The target was endoribonuclease YbeY from Burkholderia ambifaria.

Target sequence: MTLHVGAEPAPREEEIAEMADEPRELEFDLSVQYGDEVTGDVRKACPKRKLIAEWIEPALFSSAQLTVRFVGEEEGRTLNDGYRHKDYPTNVLTFAYDPLPDGTVIGDLVLCCPVVEKEAQEQGKPLAAHYAHLLVHGALHAQGYDHETSEEDAAEMEALEVAILAKLGFPNPYQ

Starting minibinder sequence: MSEEEKELLIEMIDFAQSYPFSNKPEYIGENGKKPFTLEEKIEMRELMREVVFKGNLEKLKEKFEKFKEKVN

Here is the predicted structure of the unmutated complex.
């Protein structure tokens, strides 16, 4: 769907817009899933696919195929136990796979809704801001940024998160 | 990170993202730009990293301007 459908009759804005308004091609394939525990008010509180895409796209430095899955406490605990050997759910798990031959990033982001909601409440921040931060964080992880390799790598990743979130109108999550 | 450092980092992110993400070596985007080479991607990331660790923003802005001239 193009946003170039103009009402102006004289100059053909669609032709001018096609030259100017689409400066690059970004291939971003986003799949959104909801686990069986994510129902009712919890599901209604999750960001919709369009909003998730709006938050992740400014964090992309390559084409990407990402799956975002929202889960409840039991699936979140099971996944964290299976992959990190921790018997508790965590806010976001990132699974970064080998890129496609053309360099496209492949990743899965799993967000545990009750943990995210609890953290937003405890930190006194809007739920949307906390989801946006975690989604940007996970998107950077999928592209190979890491906050566990060194303090410098963590500072770099946090600085990018702050800058990207500022572009989206969100405050610094680390203050 | 100061507001000035954040603004410079945002500018760098916007610049990098104005280039095509395609890995095809002969791709040319609608704005006439080619994807960054591997060396250019490394240099761009190092510039962004320097915003976090350097205190002399004027020198860093000069390095960024020279990088922009080189890739255009």
């Amino acid at each position: 769907m193009t946003l170039h459908v103009g009402a102006e009759p004289a100059p053909r804005e669609e032709e001018i817009a096609e030259m100017a308004d689409e400066p690059r091609e970004l291939e971003f394939d986003l799949s959104v899933q909801y686990g069986d525990e994510v129902t009712g008010d919890v599901r209604k509180a999750c960001p919709k696919r369009k909003l998730i895409a709006e938050w992740i796209e400014p964090a992309l430095f390559s084409s990407a195929q990402l799956t975002v899955r929202f889960v409840g406490e039991e699936e979140g605990r099971t996944l964290n136990d299976g992959y990190r050997h921790k018997d508790y759910p965590t806010n976001v798990l990132t699974f970064a796979y080998d890129p496609l031959p053309d360099g496209t990033v492949i990743g899965d982001l799993v967000l545990c809704c009750p943990v995210v909601e609890k953290e937003a409440q405890e930190q006194g921040k809007p739920l949307a801001a906390h989801y946006a931060h975690l989604l940007v964080h996970g998107a950077l992880h999928a592209q190979g940024y890491d906050h566990e390799t060194s303090e410098e790598d963590a500072a770099e990743m946090e600085a990018l998160e702050v800058a990207i979130l500022a572009k989206l109108g969100f405050p610094n999550p680390y203050q | 990170m100061s507001e000035e450092e954040k603004e410079l980092l945002i500018e760098m992110i916007d610049f990098a993202q104005s280039y095509p993400f395609s890995n095809k070596p002969e791709y040319i985007g609608e704005n006439g730009k080619k994807p960054f080479t591997l060396e250019e991607k490394i240099e761009m990331r190092e510039l962004m990293r320097e915003v976090v660790f350097k205190g002399n923003l004027e020198k860093l802005k000069e390095k960024f301007e020279k990088f922009k001239e080189k890739v255009n």

Nothing was measured in the lab; every structure and outcome here is a computational prediction.

## Round 1: F21G/E30D/R49L

In the starting binder, the first parent, loop residue Phe21 lay against target Leu26, Leu60, Phe61 and Ser62. Binder Arg49, in helix 2, formed salt bridges with target Glu152, Asp153 and Glu156, while binder Glu30 had no stable contact.

In the F21G/E30D/R49L variant, predicted recognition of the target was far poorer. No reliable complex emerged. Losing either the aromatic ring or the positive charge could have been responsible.

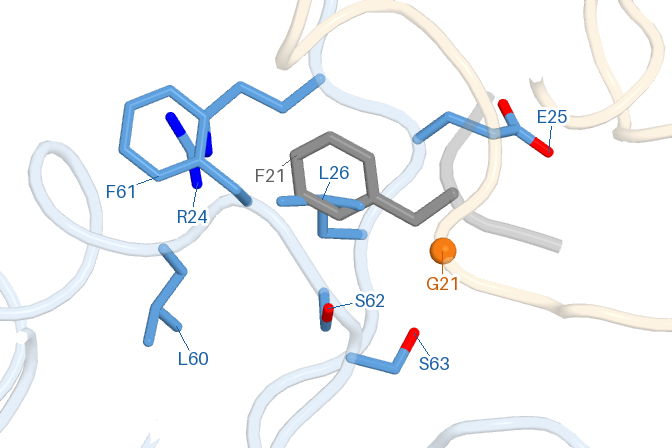
F21G near target Leu26, Leu60, Phe61 and Ser62, with the old side chain gray, the new residue orange and target residues blue. These views use one predicted model apiece and draw its polar contacts as dashes; only those that persist from model to model count as bonds in the text.

## Round 2: D14E/Q17T/S18V/R49L

In binder helix 1, Asp14 paired with target Lys167, Gln17 hydrogen-bonded to the target backbone at Pro58 and Leu60, and Ser18 had no regular partner. Binder Arg49 faced the target's acidic patch.

For this variant, computed affinity fell far below the parent's. The binder could not be placed with confidence. Threonine may have been too short for glutamine's hydrogen bonds, and leucine could not supply arginine's salt bridges.

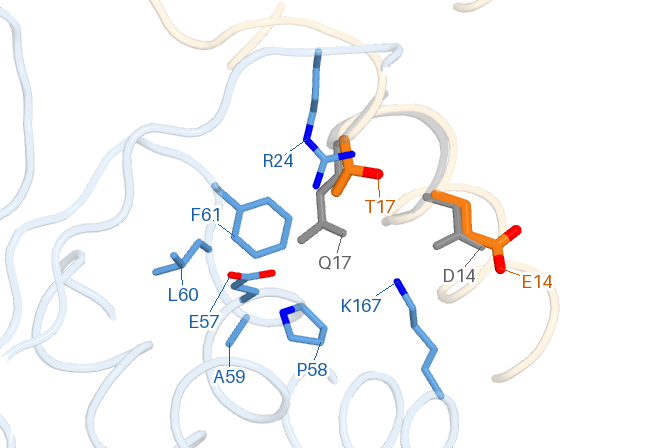
Q17T and D14E laid onto the parent's pose, near target Pro58, Leu60 and Lys167.

## Round 3: N23K/R49L

Binder Asn23, in the loop, hydrogen-bonded to the backbone of target Asp102. It was replaced along with the salt-bridging Arg49.

Modelled engagement of the target waned sharply, leaving no dependable pose. R49L was common to all three rounds so far, which cast suspicion on it without isolating it.

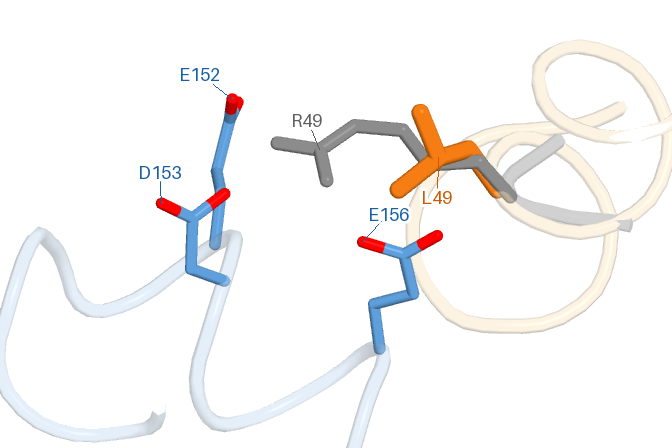
R49L laid onto the parent's pose, beside target Glu152, Asp153 and Glu156.

## Round 4: K6L/A16F/Y19R/F53L

Binder Lys6, in helix 1, rested on target Ala166, and binder Phe53, in helix 2, on target Glu152 and Ala155. The binder's Ala16 and Tyr19 had no lasting contacts.

Through these four substitutions, predicted affinity rose, and the variant became the parent. Binder Leu6 met target Ala163, and binder Phe16 reached target Phe61. Binder Leu53 kept only the Glu152 contact, and Arg19 stayed free. Extra nonpolar packing along helix 1 was a plausible cause, though no single substitution could be credited.

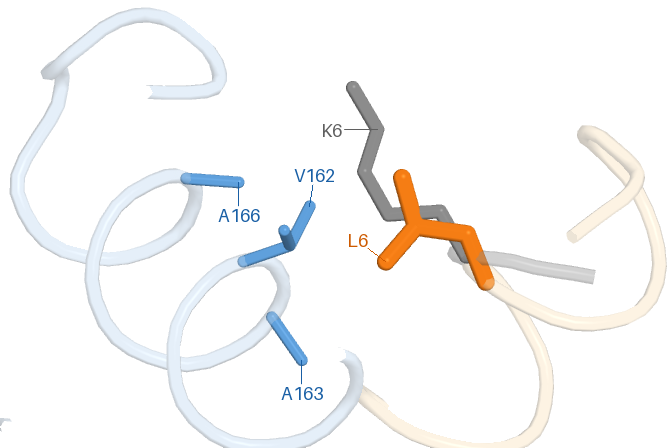
K6L beside target Val162, Ala163 and Ala166.

## Round 5: D14P/F16W/F21I/R45M

Binder Asp14 paired with target Lys167, and the binder's Phe16 and Phe21 both leaned on target Phe61. Binder Arg45, in helix 2, only grazed target Tyr145.

The set was expected to weaken the complex greatly, and it gave no trustworthy structure. Proline may have disrupted helix 1 while removing a salt bridge, but the other changes could also have contributed.

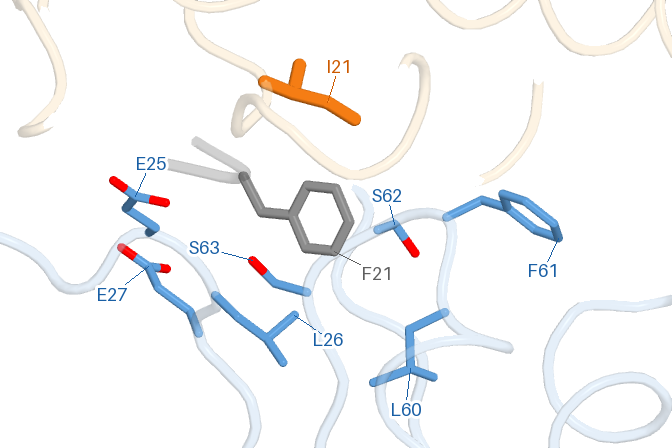
F21I laid onto the parent's pose, among target Leu26, Leu60, Phe61 and Ser62.

## Round 6: F21Y/V52I

Binder Phe21 touched target Leu26, Leu60, Phe61 and Ser62, with a backbone hydrogen bond to Ser63. Binder Val52, in helix 2, sat on target Ala155, Glu156 and Ala159.

With F21Y/V52I introduced, predicted affinity held about steady, and the parent was kept. Binder Ile52 retained valine's partners. Binder Tyr21 hydrogen-bonded to the backbone of target Gly103 but left Leu60, Phe61 and Ser63. The binder's Leu9 and Met48 also lost target Leu160 and Phe61, respectively. The new polar contact may have offset these losses.

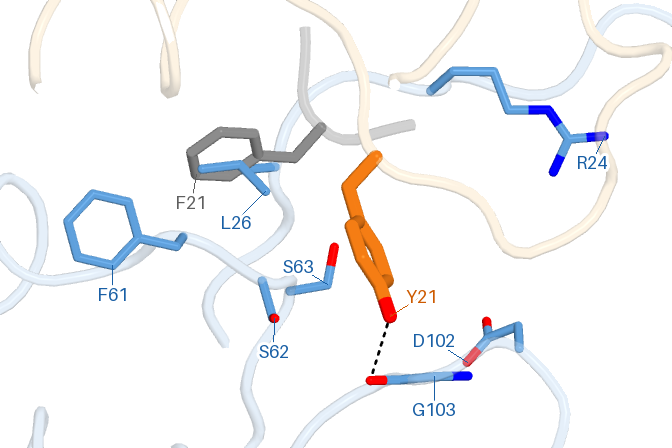
F21Y near target Leu26, Ser62 and Gly103.

## Round 7: I10V/Y27F/R49M

Binder Ile10, in helix 1, lay against target Ala163 and Lys167. Binder Tyr27, in the loop, brushed target Arg24 and Glu25, and binder Arg49 paired with target Asp153 and Glu156.

Predicted recognition was much poorer in this variant. Binder Val10 kept the same partners, and binder Phe27 rested on target Pro23 and Arg24. Binder Met49 still touched target Glu156 but formed no salt bridges, suggesting that a long side chain could not stand in for a charged one.

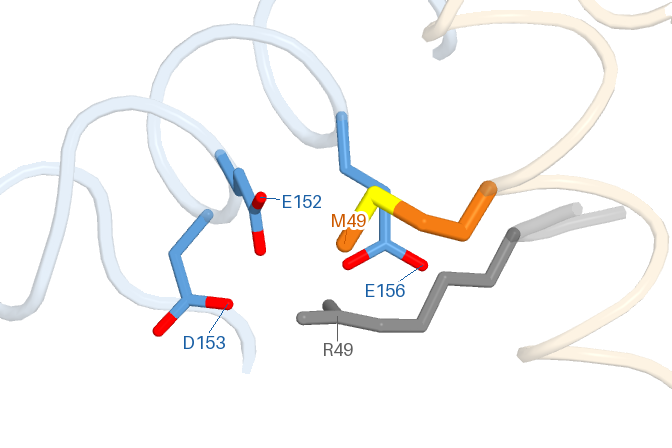
R49M beside target Glu152, Asp153 and Glu156.

## Round 8: I10D/K41L

Binder Ile10 covered target Ala163 and Lys167, whereas binder Lys41, in helix 2, scarcely reached target Phe61.

For I10D/K41L, modelled affinity fell steeply relative to the parent. Binder Leu41 remained marginal. Binder Asp10 gained a salt bridge with target Lys167 but lost Ala163. The ion pair probably failed to repay the cost of putting a carboxylate where a hydrophobic side chain had packed.

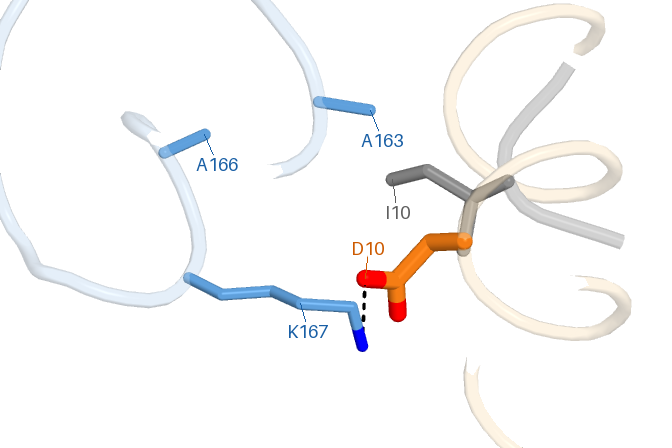
I10D beside target Ala163, Ala166 and Lys167.

## Round 9: L9W/I13L/R19K/L53K

In binder helix 1, Leu9 contacted target Ala159, Leu160 and Ala163, and Ile13 contacted target Phe61 and Lys167. Binder Leu53 touched target Glu152, while binder Arg19 had no steady partner.

Computed engagement waned severely, and no pose was convincing. Tryptophan may have been too bulky to fit against the target helix, although the four substitutions could not be separated.

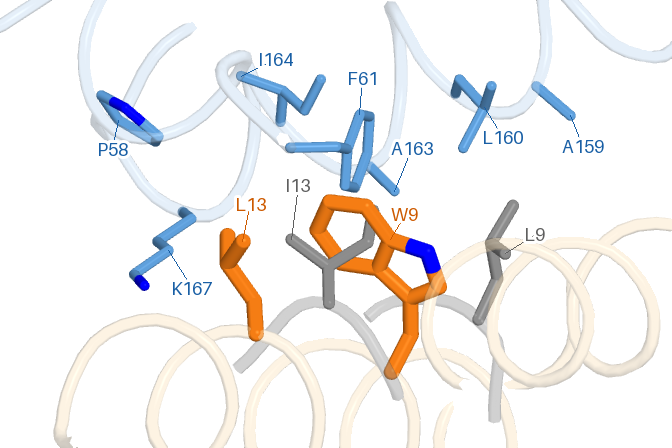
L9W and I13L near target Phe61, Ala159, Leu160 and Ala163.

## Round 10: N23D/Y27R

Both sites lay in the binder's loop, where Asn23 hydrogen-bonded to target Asp102 and Tyr27 lightly touched target Arg24 and Glu25.

With the binder modified through N23D/Y27R, predicted affinity fell. Binder Asp23 lost the hydrogen bond and only skimmed target Asp102 and its neighbours, perhaps because the carboxylates repelled. Binder Arg27 met target Asp21 and binder Pro20 met target Arg24, but binder Met48 left target Phe61.

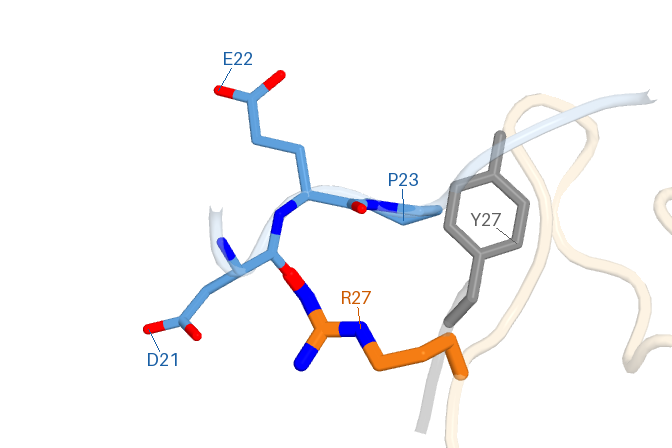
Y27R near target Asp21, Glu22 and Pro23, with the parent laid onto the new pose.

## Round 11: E5K/F21Y

Binder Glu5, in helix 1, had no stable contact. Binder Phe21 lay among target Leu26, Leu60, Phe61 and Ser62.

E5K/F21Y was expected to strengthen the complex, and it became the parent. Binder Tyr21 kept only target Leu26 and its backbone hydrogen bond to target Ser63. Binder Lys5 found no steady partner, and binder Leu9 lost target Leu160. These contacts did not explain the gain.

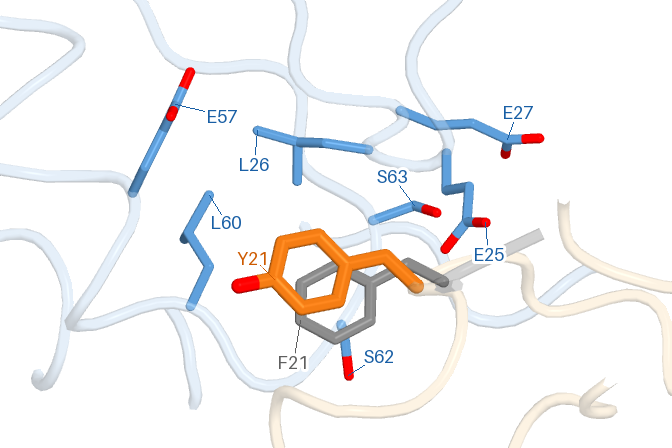
F21Y near target Leu26, Glu27 and Ser63.

## Round 12: Q17N/P20L/Y21G

Binder Gln17 hydrogen-bonded to the backbone of target Pro58. In the binder's loop, Pro20 grazed target Glu25 and Tyr21 rested on target Leu26.

With these substitutions introduced, computed affinity stayed roughly level, so they were not carried forward. Binder Asn17 preserved the hydrogen bond. Binder Gly21 made only faint contacts, but Leu20 settled on target Leu26 and Ser62, possibly replacing the missing ring. Binder Leu9 regained target Leu160, and binder Arg45 traded its salt bridge with target Glu156 for hydrogen bonds to Gln143 and Tyr145.

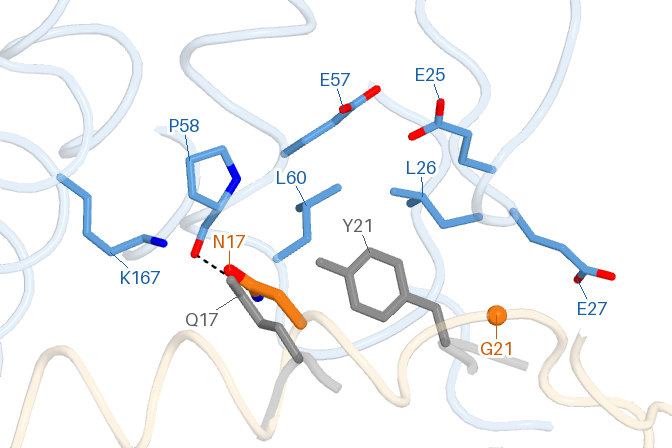
Y21G and Q17N near target Glu25, Leu26, Glu27 and Pro58.

## Round 13: L9Y/R49Q

Binder Leu9 sat on target Ala159 and Ala163, while binder Arg49 bridged to target Glu152, Asp153 and Glu156.

In the L9Y/R49Q variant, modelled recognition was far poorer, with no reliable placement. A large ring may have crowded the two alanines, and neutral glutamine could not form salt bridges. Either might have sufficed.

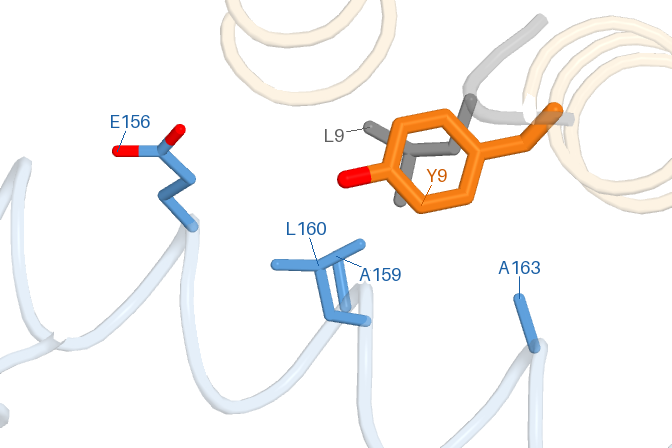
L9Y beside target Ala159, Leu160 and Ala163.

## Round 14: Y21G/N23K/R49L

Binder Tyr21 touched target Leu26, and binder Asn23 contacted target Asp102 and hydrogen-bonded to Thr104. Binder Arg49 held the acidic patch.

For this variant, predicted affinity dropped far below the parent's. The pose shifted, and binder Lys23 paired with target Glu27 while binder Gly21 made little contact. Binder Leu49 touched target Glu156 without salt bridges, and binder Met48 lost target Phe61. Glycine had been tolerated alongside Leu20 in round 12, so the other substitutions, or the absence of that leucine, probably mattered.

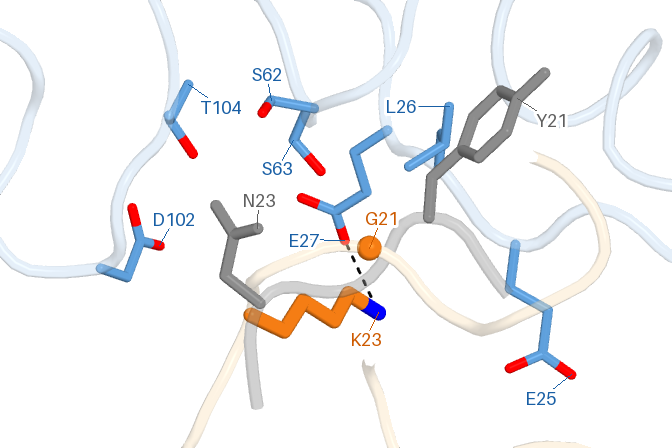
Y21G and N23K near target Leu26, Glu27, Asp102 and Thr104.

## Round 15: M1V/F16W/N23H/G29Y

Binder Met1 lay on target Ala159 and Val162, binder Phe16 on target Phe61, and binder Asn23 by target Asp102 and Thr104. Binder Gly29 had no regular contact.

Predicted engagement waned greatly. In a shifted pose, binder His23 moved to target Glu27, and binder Arg45 exchanged its salt bridge with target Glu156 for a hydrogen bond to Tyr145. On the binder, Val1 kept only target Ala159, Trp16 kept target Phe61, and Tyr29 stayed free. Losing the loop's hold near target Asp102 was one possible cause.

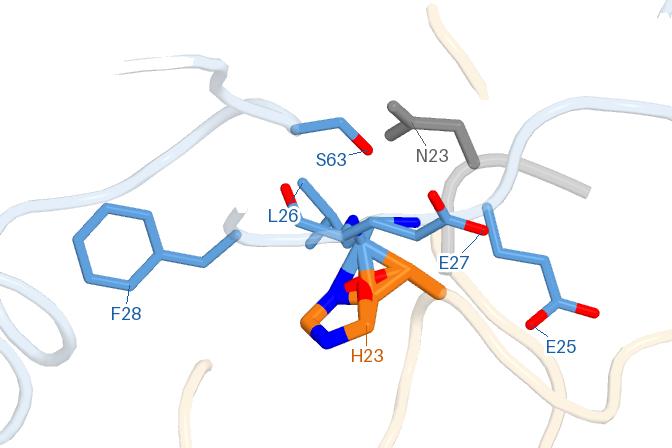
N23H near target Leu26, Glu27 and Phe28, with the parent laid onto the new pose.

## Round 16: N23H/R49E

Binder Asn23 contacted target Asp102 and Thr104, and binder Arg49 paired with target Glu152, Asp153 and Glu156.

Through N23H/R49E, computed affinity fell sharply. Binder His23 hydrogen-bonded to target Asp102 this time, but binder Glu49 put a negative charge beside target Glu156, which also lost its salt bridge with binder Arg45. Charge reversal at the acidic patch seemed the likelier cause.

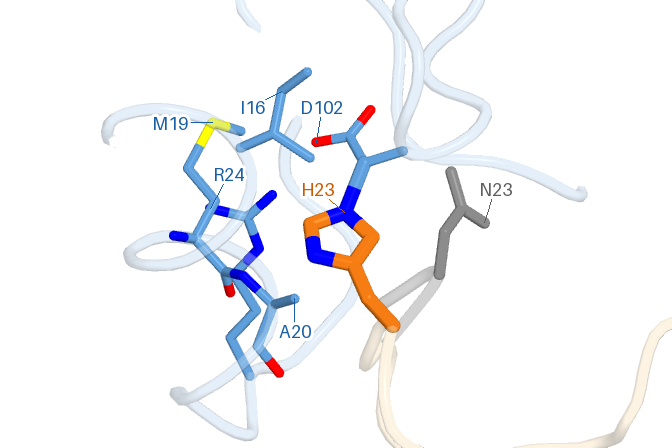
N23H near target Arg24 and Asp102, with the parent laid onto the new pose.

## Round 17: I42K/V52I/K59E

Binder Val52 touched target Ala155, Glu156 and Ala159. The binder's Ile42, in helix 2, and Lys59, in helix 3, had no lasting target contacts.

The set was expected to strengthen the complex, and it became the parent. Binder Ile52 rested on target Glu156 and Ala159, while binder Lys42 and Glu59 stayed off the interface. Binder Leu9 regained target Leu160, binder Tyr21 formed a backbone-to-backbone hydrogen bond with target Ser63, and binder Asn23 switched its hydrogen bond from target Thr104 to the Gly103 backbone. The benefit may have been indirect, since V52I had brought no gain alongside F21Y in round 6.

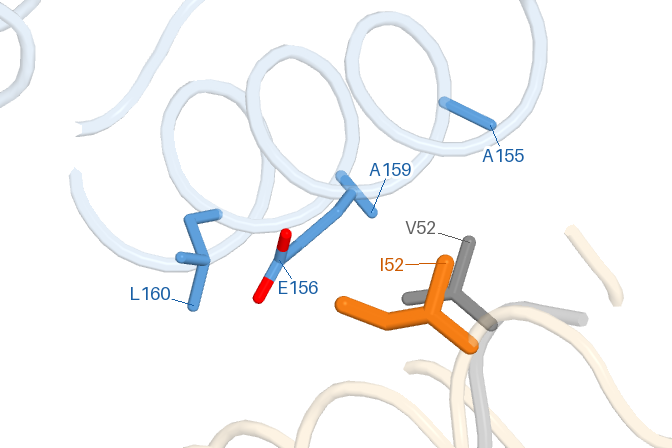
V52I beside target Ala155, Glu156 and Ala159.

## Round 18: Q17T/K41N/R49L

Binder Gln17 hydrogen-bonded to the target backbone at Pro58 and Leu60. Binder Lys41 brushed target Phe61 and Ser62, and binder Arg49 paired with target Asp153 and Glu156.

With Q17T/K41N/R49L introduced, predicted affinity fell steeply. Binder Thr17 touched target Pro58 and Phe61 without hydrogen bonds, and binder Leu49 touched target Glu156 without salt bridges. A new hydrogen bond from binder Asn41 to the backbone of target Phe61 apparently could not compensate.

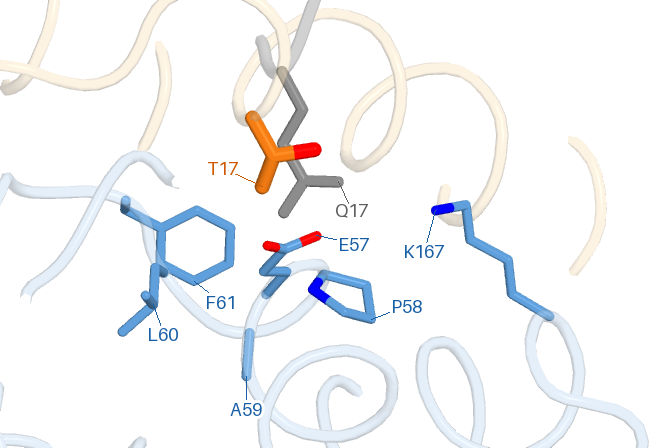
Q17T near target Pro58, Leu60 and Phe61.

## The final design and what the target favored

The best design came from round 17 and was predicted to bind far better than the start. It carried E5K/K6L/A16F/Y19R/F21Y/I42K/V52I/F53L/K59E.

Final sequence: MSEEKLELLIEMIDFFQSRPYSNKPEYIGENGKKPFTLEEKKEMRELMREVILKGNLEELKEKFEKFKEKVN

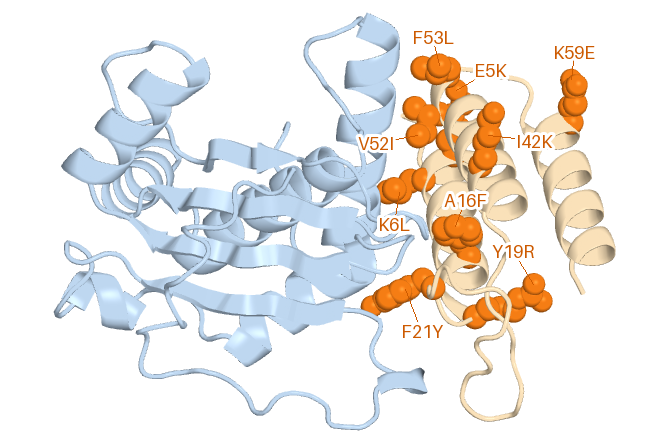
The final complex, with the target pale blue, the binder pale orange and side chains that differ from the start as orange spheres.

The predictions favored a hydrophobic binder face, with Leu6, Leu9, Ile10 and Ile52 along the target helix bearing Ala159, Leu160 and Ala163, and with binder Ile13, Phe16 and Met48 around target Phe61. Variants with large aromatics at binder position 9, valine or aspartate at 10, or tryptophan at 16 all fared badly, though each carried other changes.

Around that face, the predictions favored matched polar groups. The clearest was binder Arg49 against target Asp153 and Glu156. It was never changed alone, but every variant with leucine, methionine, glutamine or glutamate there was far worse. Binder Arg45 and Asp14 added salt bridges to target Glu156 and Lys167, respectively. At binder position 17, either glutamine or asparagine could hydrogen-bond to the target backbone, whereas threonine did not.

In the binder's loop, the predictions favored keeping Asn23 near target Asp102 and Gly103, and avoiding lysine, aspartate or histidine there. Position 21 accepted phenylalanine or tyrosine, and loss of the ring was tolerated only in the variant where binder Leu20 took over its packing.